# Designing a nanobody against a YlxR domain protein

The surface this nanobody covers is mostly helical. One helix of the target, a YlxR domain-containing protein from Chloroflexota, presents proline, alanine, tryptophan and glutamine, while a stretch nearer the C-terminus adds a patch of alanine and isoleucine. The structures described here are models, and every effect on binding is a computed estimate that no experiment has checked.

Target sequence: MAKKQGHRPKHVPQRTCIVCRQKTDKRRLTRIVRTPEQQVVVDKTGKQNGRGAYVCDQPACWQKISSQPSILNQALKTTVSSENLAEIAIQAPVTAVAEQNELGHG

Starting nanobody: QVQLVESGGGLVQAGGSLRLSCAVSGRYFSRLSVGWFRQAPGKEREFVAGILAGDGSTYVADSAKGRFTISRDNAKNSVYLQMDSLKPEDTALYYCAAGPVLFLSLLPSGGLYHYWGQGTQVTVSS

Here is the predicted structure of the unmutated complex.
Amino acid sequence: MAKKQGHRPKHVPQRTCIVCRQKTDKRRLTRIVRTPEQQVVVDKTGKQNGRGAYVCDQPACWQKISSQPSILNQALKTTVSSENLAEIAIQAPVTAVAEQNELGHG
Amino acid sequence: QVQLVESGGGLVQAGGSLRLSCAVSGRYFSRLSVGWFRQAPGKEREFVAGILAGDGSTYVADSAKGRFTISRDNAKNSVYLQMDSLKPEDTALYYCAAGPVLFLSLLPSGGLYHYWGQGTQVTVSS
């Protein structure tokens, strides 16, 4: 960071992943929003109105989102249909796709 | 919104080969893992082979190892199951399925696949 090397303007705001609860740079997170129209969608701009939840780019977190509807249901205070959940899950960021080794099991 | 259409089934003699195709319509093909499952009359559906979204890693069930190969053609939004050295025990209705499976070890878990095709029949005669 220039000038501060400690004094520069920082840093993207941080948010907490609803799955793993780690706090990280907002730009590494995907916002899922329940709109005033009660639609549950991935909010690609981060600017859609409604109740939001953030999921980090870890494959394990996205796999849990896809297999455990209660996580989004609780975070968004709604009931997400299985079809809607599948549509959300396939929009996981490319960095959330598991690495190609058996370590994805562990 | 996502539709899967299987093709390539048929009647073949033992020792023969078939290539099954699964055409995936709709948005997000590159983000979907695809699995092949099969079901013979009176038996439970079983996993045959799968391919992850992303890097295209594959996992083949023990009953098919060395005989079946799964591959993906992103340009045609299609997944293929090349079946060689076919046995009468391979006779079944073969389904392709797609879903947000993110780990190789989870490819056999049928409950993770949200979209299913209608199936294509493979019959292997003695």

Residues are numbered sequentially along each chain, without an antibody numbering scheme.

The starting binder reaches the target through two loops. In CDR3, P100, L102, F103 and L106 gather around the target's Q63, and H114 rests on the target's A86. In CDR1, Y28 and L32 lie against the target's I90, while R31 hydrogen bonds to the backbone of the target's A92. Each variant makes one swap in the running best, which is initially the starting design.

## L106T

Swapping the binder's L106 for threonine, in CDR3, is expected to hurt binding. Leucine lies against the target's Q63, whereas the shorter, more polar threonine only grazes it. The binder's L112 picks up a contact with Q63, but that apparently does not make up for the lost cover. The starting design remains the running best.

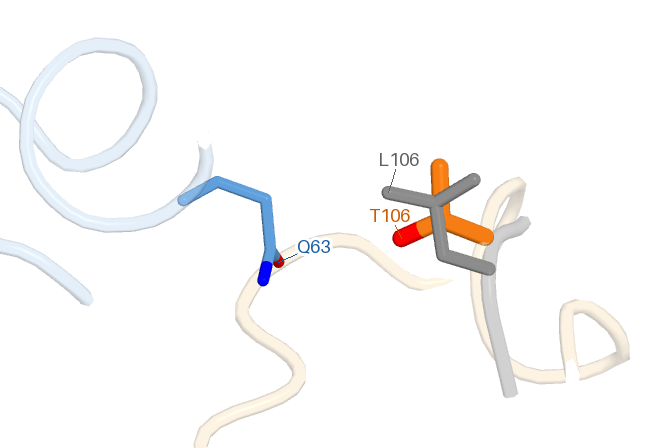
L106T beside the target's Q63, with the old side chain in gray, the new one in orange and the target in blue. These views use one predicted model apiece and draw its polar contacts as dashes; the text goes by what most predictions agree on, which may be fewer bonds.

## P100S

The CDR3 swap P100S is expected to help. Proline makes a backbone hydrogen bond to the target's Q63 and sits against the target's A89. Serine keeps both interactions and adds a hydrogen bond to the backbone of A89.

Proline has no hydrogen bond donor, while serine brings a hydroxyl and a backbone NH, so the gain plausibly comes from pairing with a polar group that proline could not satisfy. Freeing the loop from the proline ring may also contribute. This variant becomes the running best.

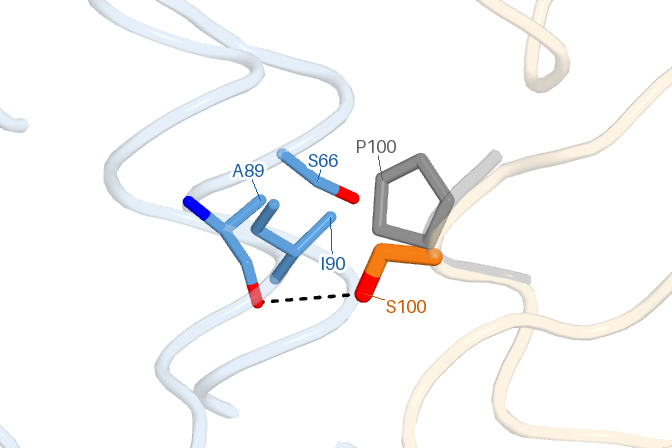
P100S with the target's S66, A89 and I90.

## L32V

Little change in binding is expected from L32V, in CDR1. Both leucine and valine rest on the target's I90. Valine is a carbon smaller but still nonpolar, which seems to be enough for this hydrophobic contact. With no advantage to the swap, the running best keeps L32.

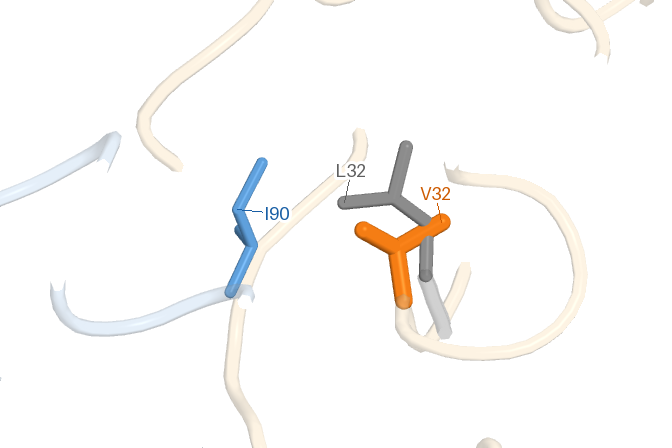
L32V next to the target's I90.

## R31G

Replacing the binder's R31 with glycine is expected to hurt badly. Arginine reaches from CDR1 to hydrogen bond with the backbone of the target's A92. The glycine variant cannot be placed on the target with confidence, so its contacts are unknown.

Glycine removes the long, positively charged side chain and also makes the loop more flexible. Either could undermine an anchor on this side of the interface. R31 stays.

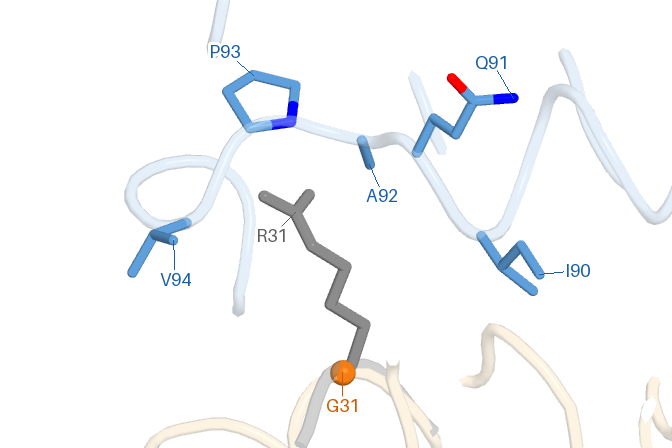
R31G, laid onto the earlier design's pose, with the target's I90, Q91, A92, P93 and V94.

## D55S

In CDR2, D55S is expected to leave binding about where it was. Aspartate has no consistent contact with the target, and serine merely brushes the target's E99. Elsewhere, the binder's L102 loses its packing against the target's Q63.

Removing a negative charge near a glutamate might look useful, but this position is probably too peripheral for it to matter much. The swap is not carried forward.

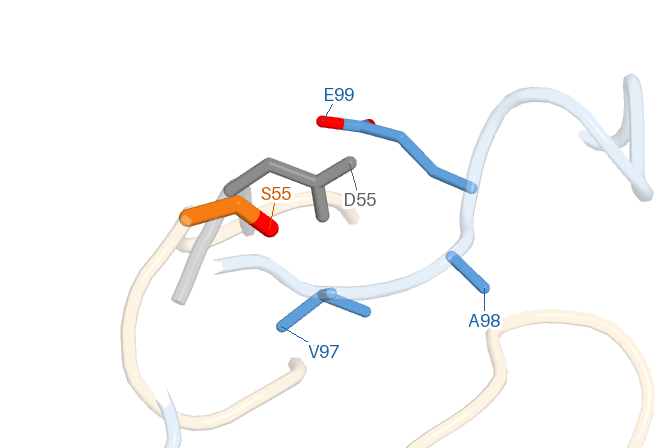
D55S near the target's V97, A98 and E99.

## T58S

The predicted effect of T58S, also in CDR2, is neutral. Neither threonine nor serine holds a contact with the target. The swap keeps the hydroxyl and removes a methyl group away from the interface, so there is little to gain or lose. The running best is unchanged.

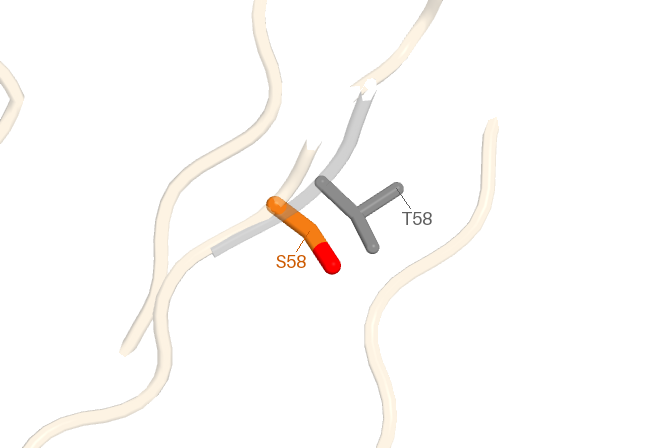
T58S, with no target residue close enough to be drawn.

## L52Q

Glutamine in place of the binder's L52 is expected neither to help nor to hurt. This CDR2 leucine skims the target's N101, and glutamine just as lightly meets the target's Q100. The binder's S100 also gains a contact with the target's I90.

Exchanging a nonpolar side chain for a polar one would usually matter at a buried site. Here it suggests that position 52 lies at the fringe of the interface. Leucine is retained.

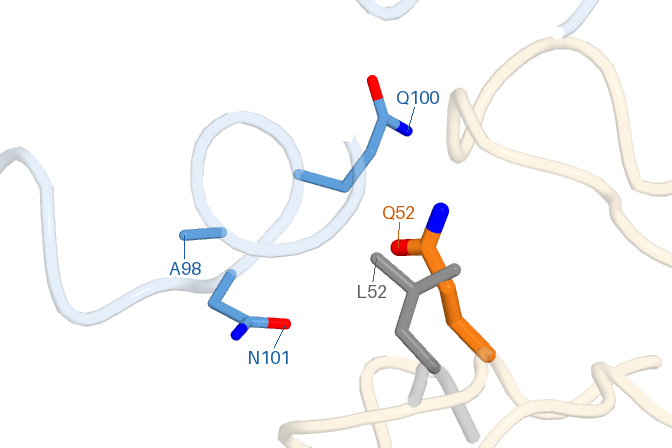
L52Q with the target's A98, Q100 and N101.

## L52G

Removing the same side chain altogether, with L52G, is also expected to make little difference. The leucine's faint contact with the target's N101 gives way to a faint one between glycine and the target's V97. The binder shifts on the target, its L102 gaining a contact with the target's V94 and its Y28 losing one with the target's Q91.

Since leucine, glutamine and glycine fare alike, the interface seems to depend little on this side chain. The running best still carries only P100S.

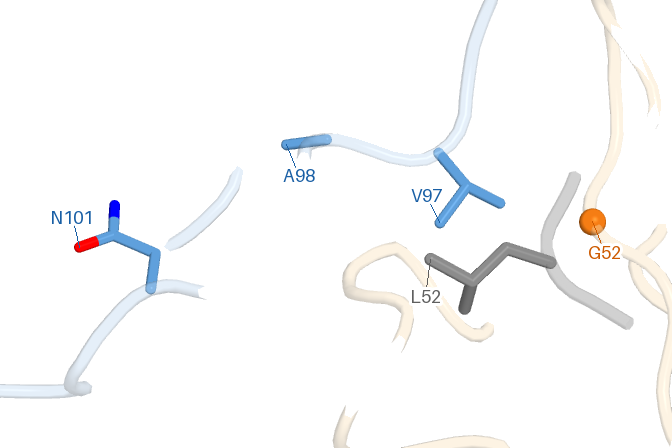
L52G with the target's V97, A98 and N101.

## L102T

The CDR3 swap L102T is expected to hurt a great deal. Leucine nestles against the target's P59, W62 and Q63, and its backbone hydrogen bonds to Q63. With threonine, the model finds no reliable placement for the binder.

Proline and tryptophan offer a nonpolar surface, and a short side chain bearing a hydroxyl is probably a poor cover for it. The backbone can in principle still make its hydrogen bond, which points to the side chain as the cause. The swap is dropped.

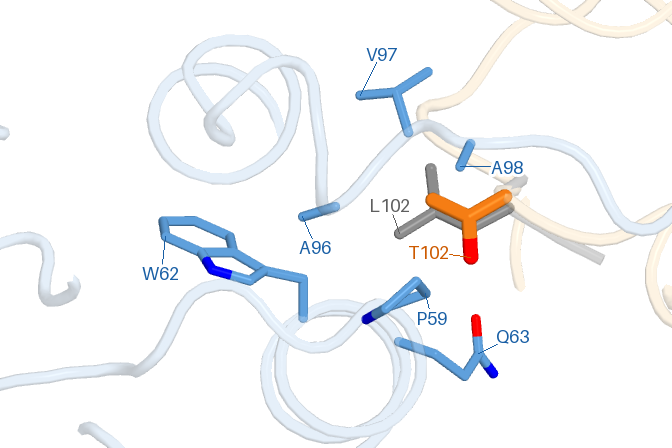
L102T among the target's P59, W62, Q63, A96, V97 and A98.

## L102F

Phenylalanine at the same position, L102F, is expected to help. It keeps the leucine's contacts with the target's W62 and Q63, including the backbone hydrogen bond. It leaves the target's P59 and reaches the target's A92 and A96 instead. The pose shifts, and the binder's S100 gives up its hydrogen bond to the backbone of the target's A89.

The larger ring bridges the W62 helix and the alanines farther along the target chain, and this wider nonpolar contact probably outweighs the lost bond. Together with the threonine variant, it suggests that the site rewards hydrophobic bulk. The running best now carries P100S and L102F.

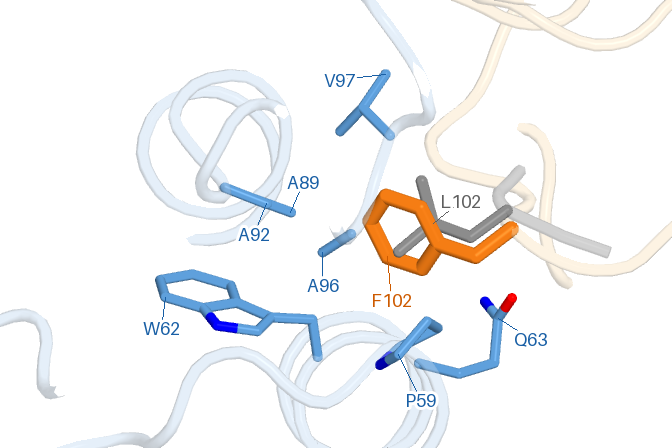
L102F among the target's P59, W62, Q63, A89, A92, A96 and V97.

## R31K

With R31K in CDR1, binding is expected to stay much the same. In the running best, arginine lies along the target's I90 as well as hydrogen bonding to the backbone of the target's A92. Lysine does both.

The two residues share a long aliphatic stem and a positively charged tip that donates hydrogen bonds. Glycine has neither, so these shared features appear to matter more than arginine's guanidinium group itself. R31 is kept.

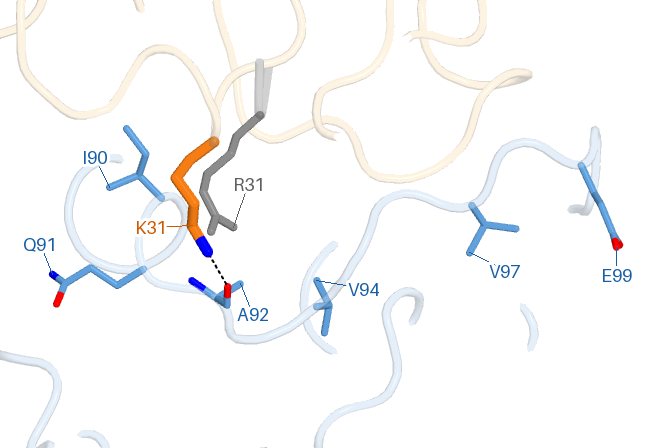
R31K with the target's I90, Q91, A92, V94, V97 and E99.

## L106S

Putting serine in place of the binder's L106 is expected to hurt. As with threonine, the leucine's packing against the target's Q63 dwindles to a light touch. The binder's L112 gains a contact with the target's S67, without rescuing the variant.

Although glutamine is polar, its methylene groups and flat amide offer a surface to pack on, and a small hydroxyl side chain seems too short to use it. The running best keeps leucine.

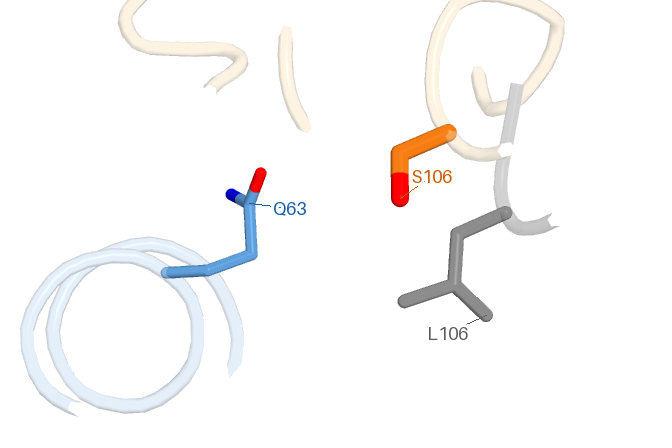
L106S beside the target's Q63.

## F103T

A large loss is predicted for F103T, in CDR3. Phenylalanine covers the target's P59 and A60, while threonine loses both and makes only marginal contact with the target's Q63. The binder's neighboring F102 picks up P59, evidently too little to compensate.

An aromatic ring sits well against a proline ring and an alanine methyl group. Threonine probably leaves much of this nonpolar patch uncovered. F103 remains in place.

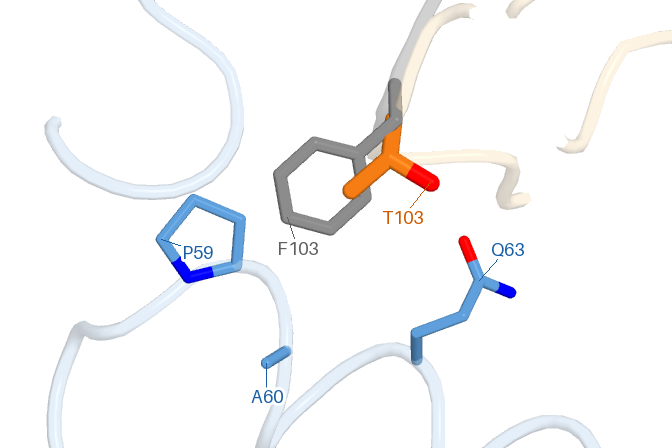
F103T with the target's P59, A60 and Q63.

## Y28S

The CDR1 swap Y28S is expected to have no appreciable effect. Tyrosine rests on the target's I90 and Q91, and serine keeps only I90. Meanwhile the binder's Y115 gains a contact with I90.

Unlike the ring at position 103, this one appears dispensable, perhaps because other binder residues also cover I90. The swap offers no gain and is not adopted.

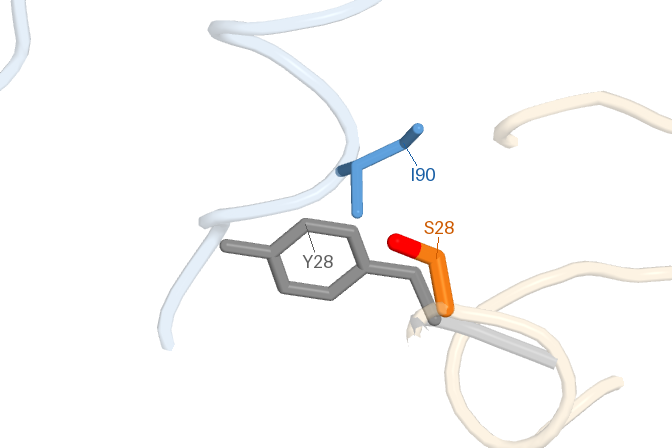
Y28S beside the target's I90, with the old binder laid onto the new pose.

## Y113I

Changing the binder's Y113 to isoleucine, in CDR3, is expected to hurt severely. Tyrosine makes no lasting contact with the target, yet the isoleucine variant yields no trustworthy pose.

The contacts do not explain this result. One possibility is that tyrosine supports the fold of CDR3 from within the nanobody, positioning the residues that do meet the target. The running best keeps Y113.

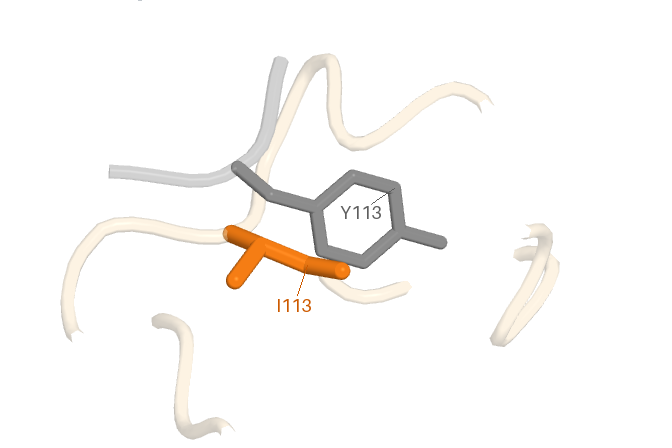
Y113I, with no target residue near enough to be drawn.

## Y115H

Nearby in CDR3, Y115H is expected to be roughly neutral. Tyrosine sits against the target's A86, which the smaller histidine hardly reaches. Elsewhere, the target's E99 gains a contact with the binder's F103 and a hydrogen bond with the binder's S105.

These gains may offset the loss, or the tyrosine's contact may simply contribute little. The running best stays as it is.

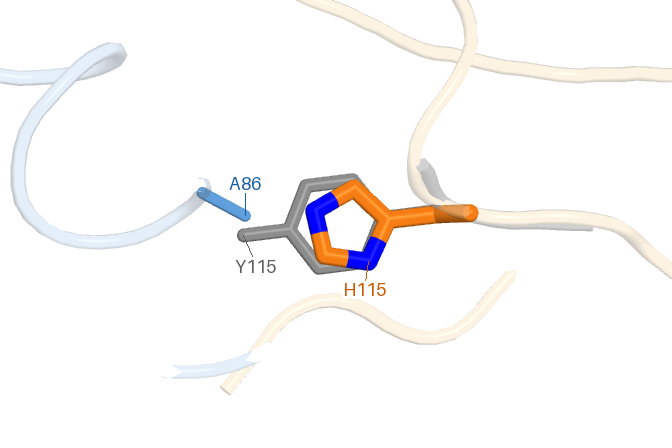
Y115H beside the target's A86, with the old binder laid onto the new pose.

## L106F

Enlarging the binder's L106 to phenylalanine is expected to hurt. The ring packs against the target's Q63, as leucine does. The binder's S100 even gains a hydrogen bond to the backbone of the target's I90, and its L112 gains a contact with the target's S67.

Nothing in these contacts accounts for the decline. Because threonine, serine and phenylalanine all fall short, the position seems to suit leucine's particular size and shape, and nonpolar bulk alone is not enough. The swap is set aside.

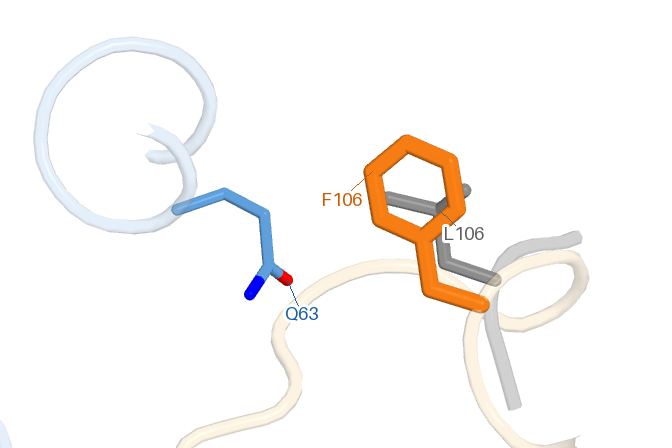
L106F beside the target's Q63.

## What this target wants from a binder

The best design overall combines P100S and L102F. Its modeled interface is confident, and it is predicted to bind far better than the starting nanobody.

Final sequence: QVQLVESGGGLVQAGGSLRLSCAVSGRYFSRLSVGWFRQAPGKEREFVAGILAGDGSTYVADSAKGRFTISRDNAKNSVYLQMDSLKPEDTALYYCAAGSVFFLSLLPSGGLYHYWGQGTQVTVSS

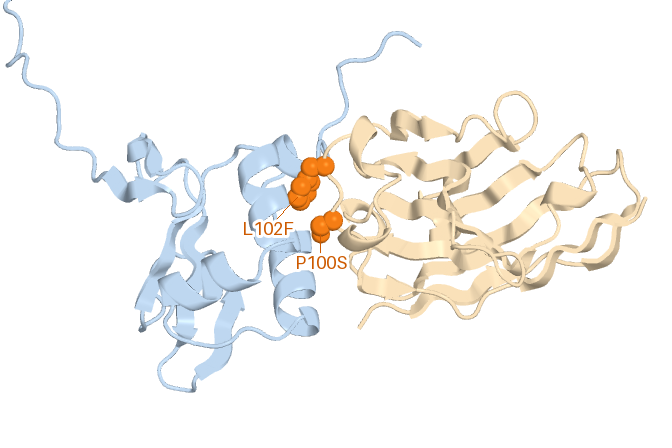
The whole final complex, with the target in pale blue, the binder in pale orange and the side chains that differ from the start as orange spheres.

The predictions favor a hydrophobic CDR3 fitted around the target's Q63, held by backbone hydrogen bonds from binder positions 100 and 102. Phenylalanine is preferred at 102, spanning the target's W62, A92 and A96. A second phenylalanine at 103 covers the target's P59 and A60, and leucine is the best residue tried at 106, against Q63. Serine is favored over proline at 100, beside the target's A89, although the extra hydrogen bond it first brings is absent from the final model.

In CDR1, the predictions favor a long, positively charged residue at 31, either arginine or lysine, lying along the target's I90 and bonding to the backbone of A92. Leucine and valine both serve at 32. Binder positions 28, 52, 55, 58 and 115 tolerate the swaps tried, with no expected gain.

The models argue against small polar residues at binder positions 102, 103 and 106, phenylalanine at 106 and glycine at 31. They also favor keeping the binder's Y113, which appears to matter even without a steady contact with the target.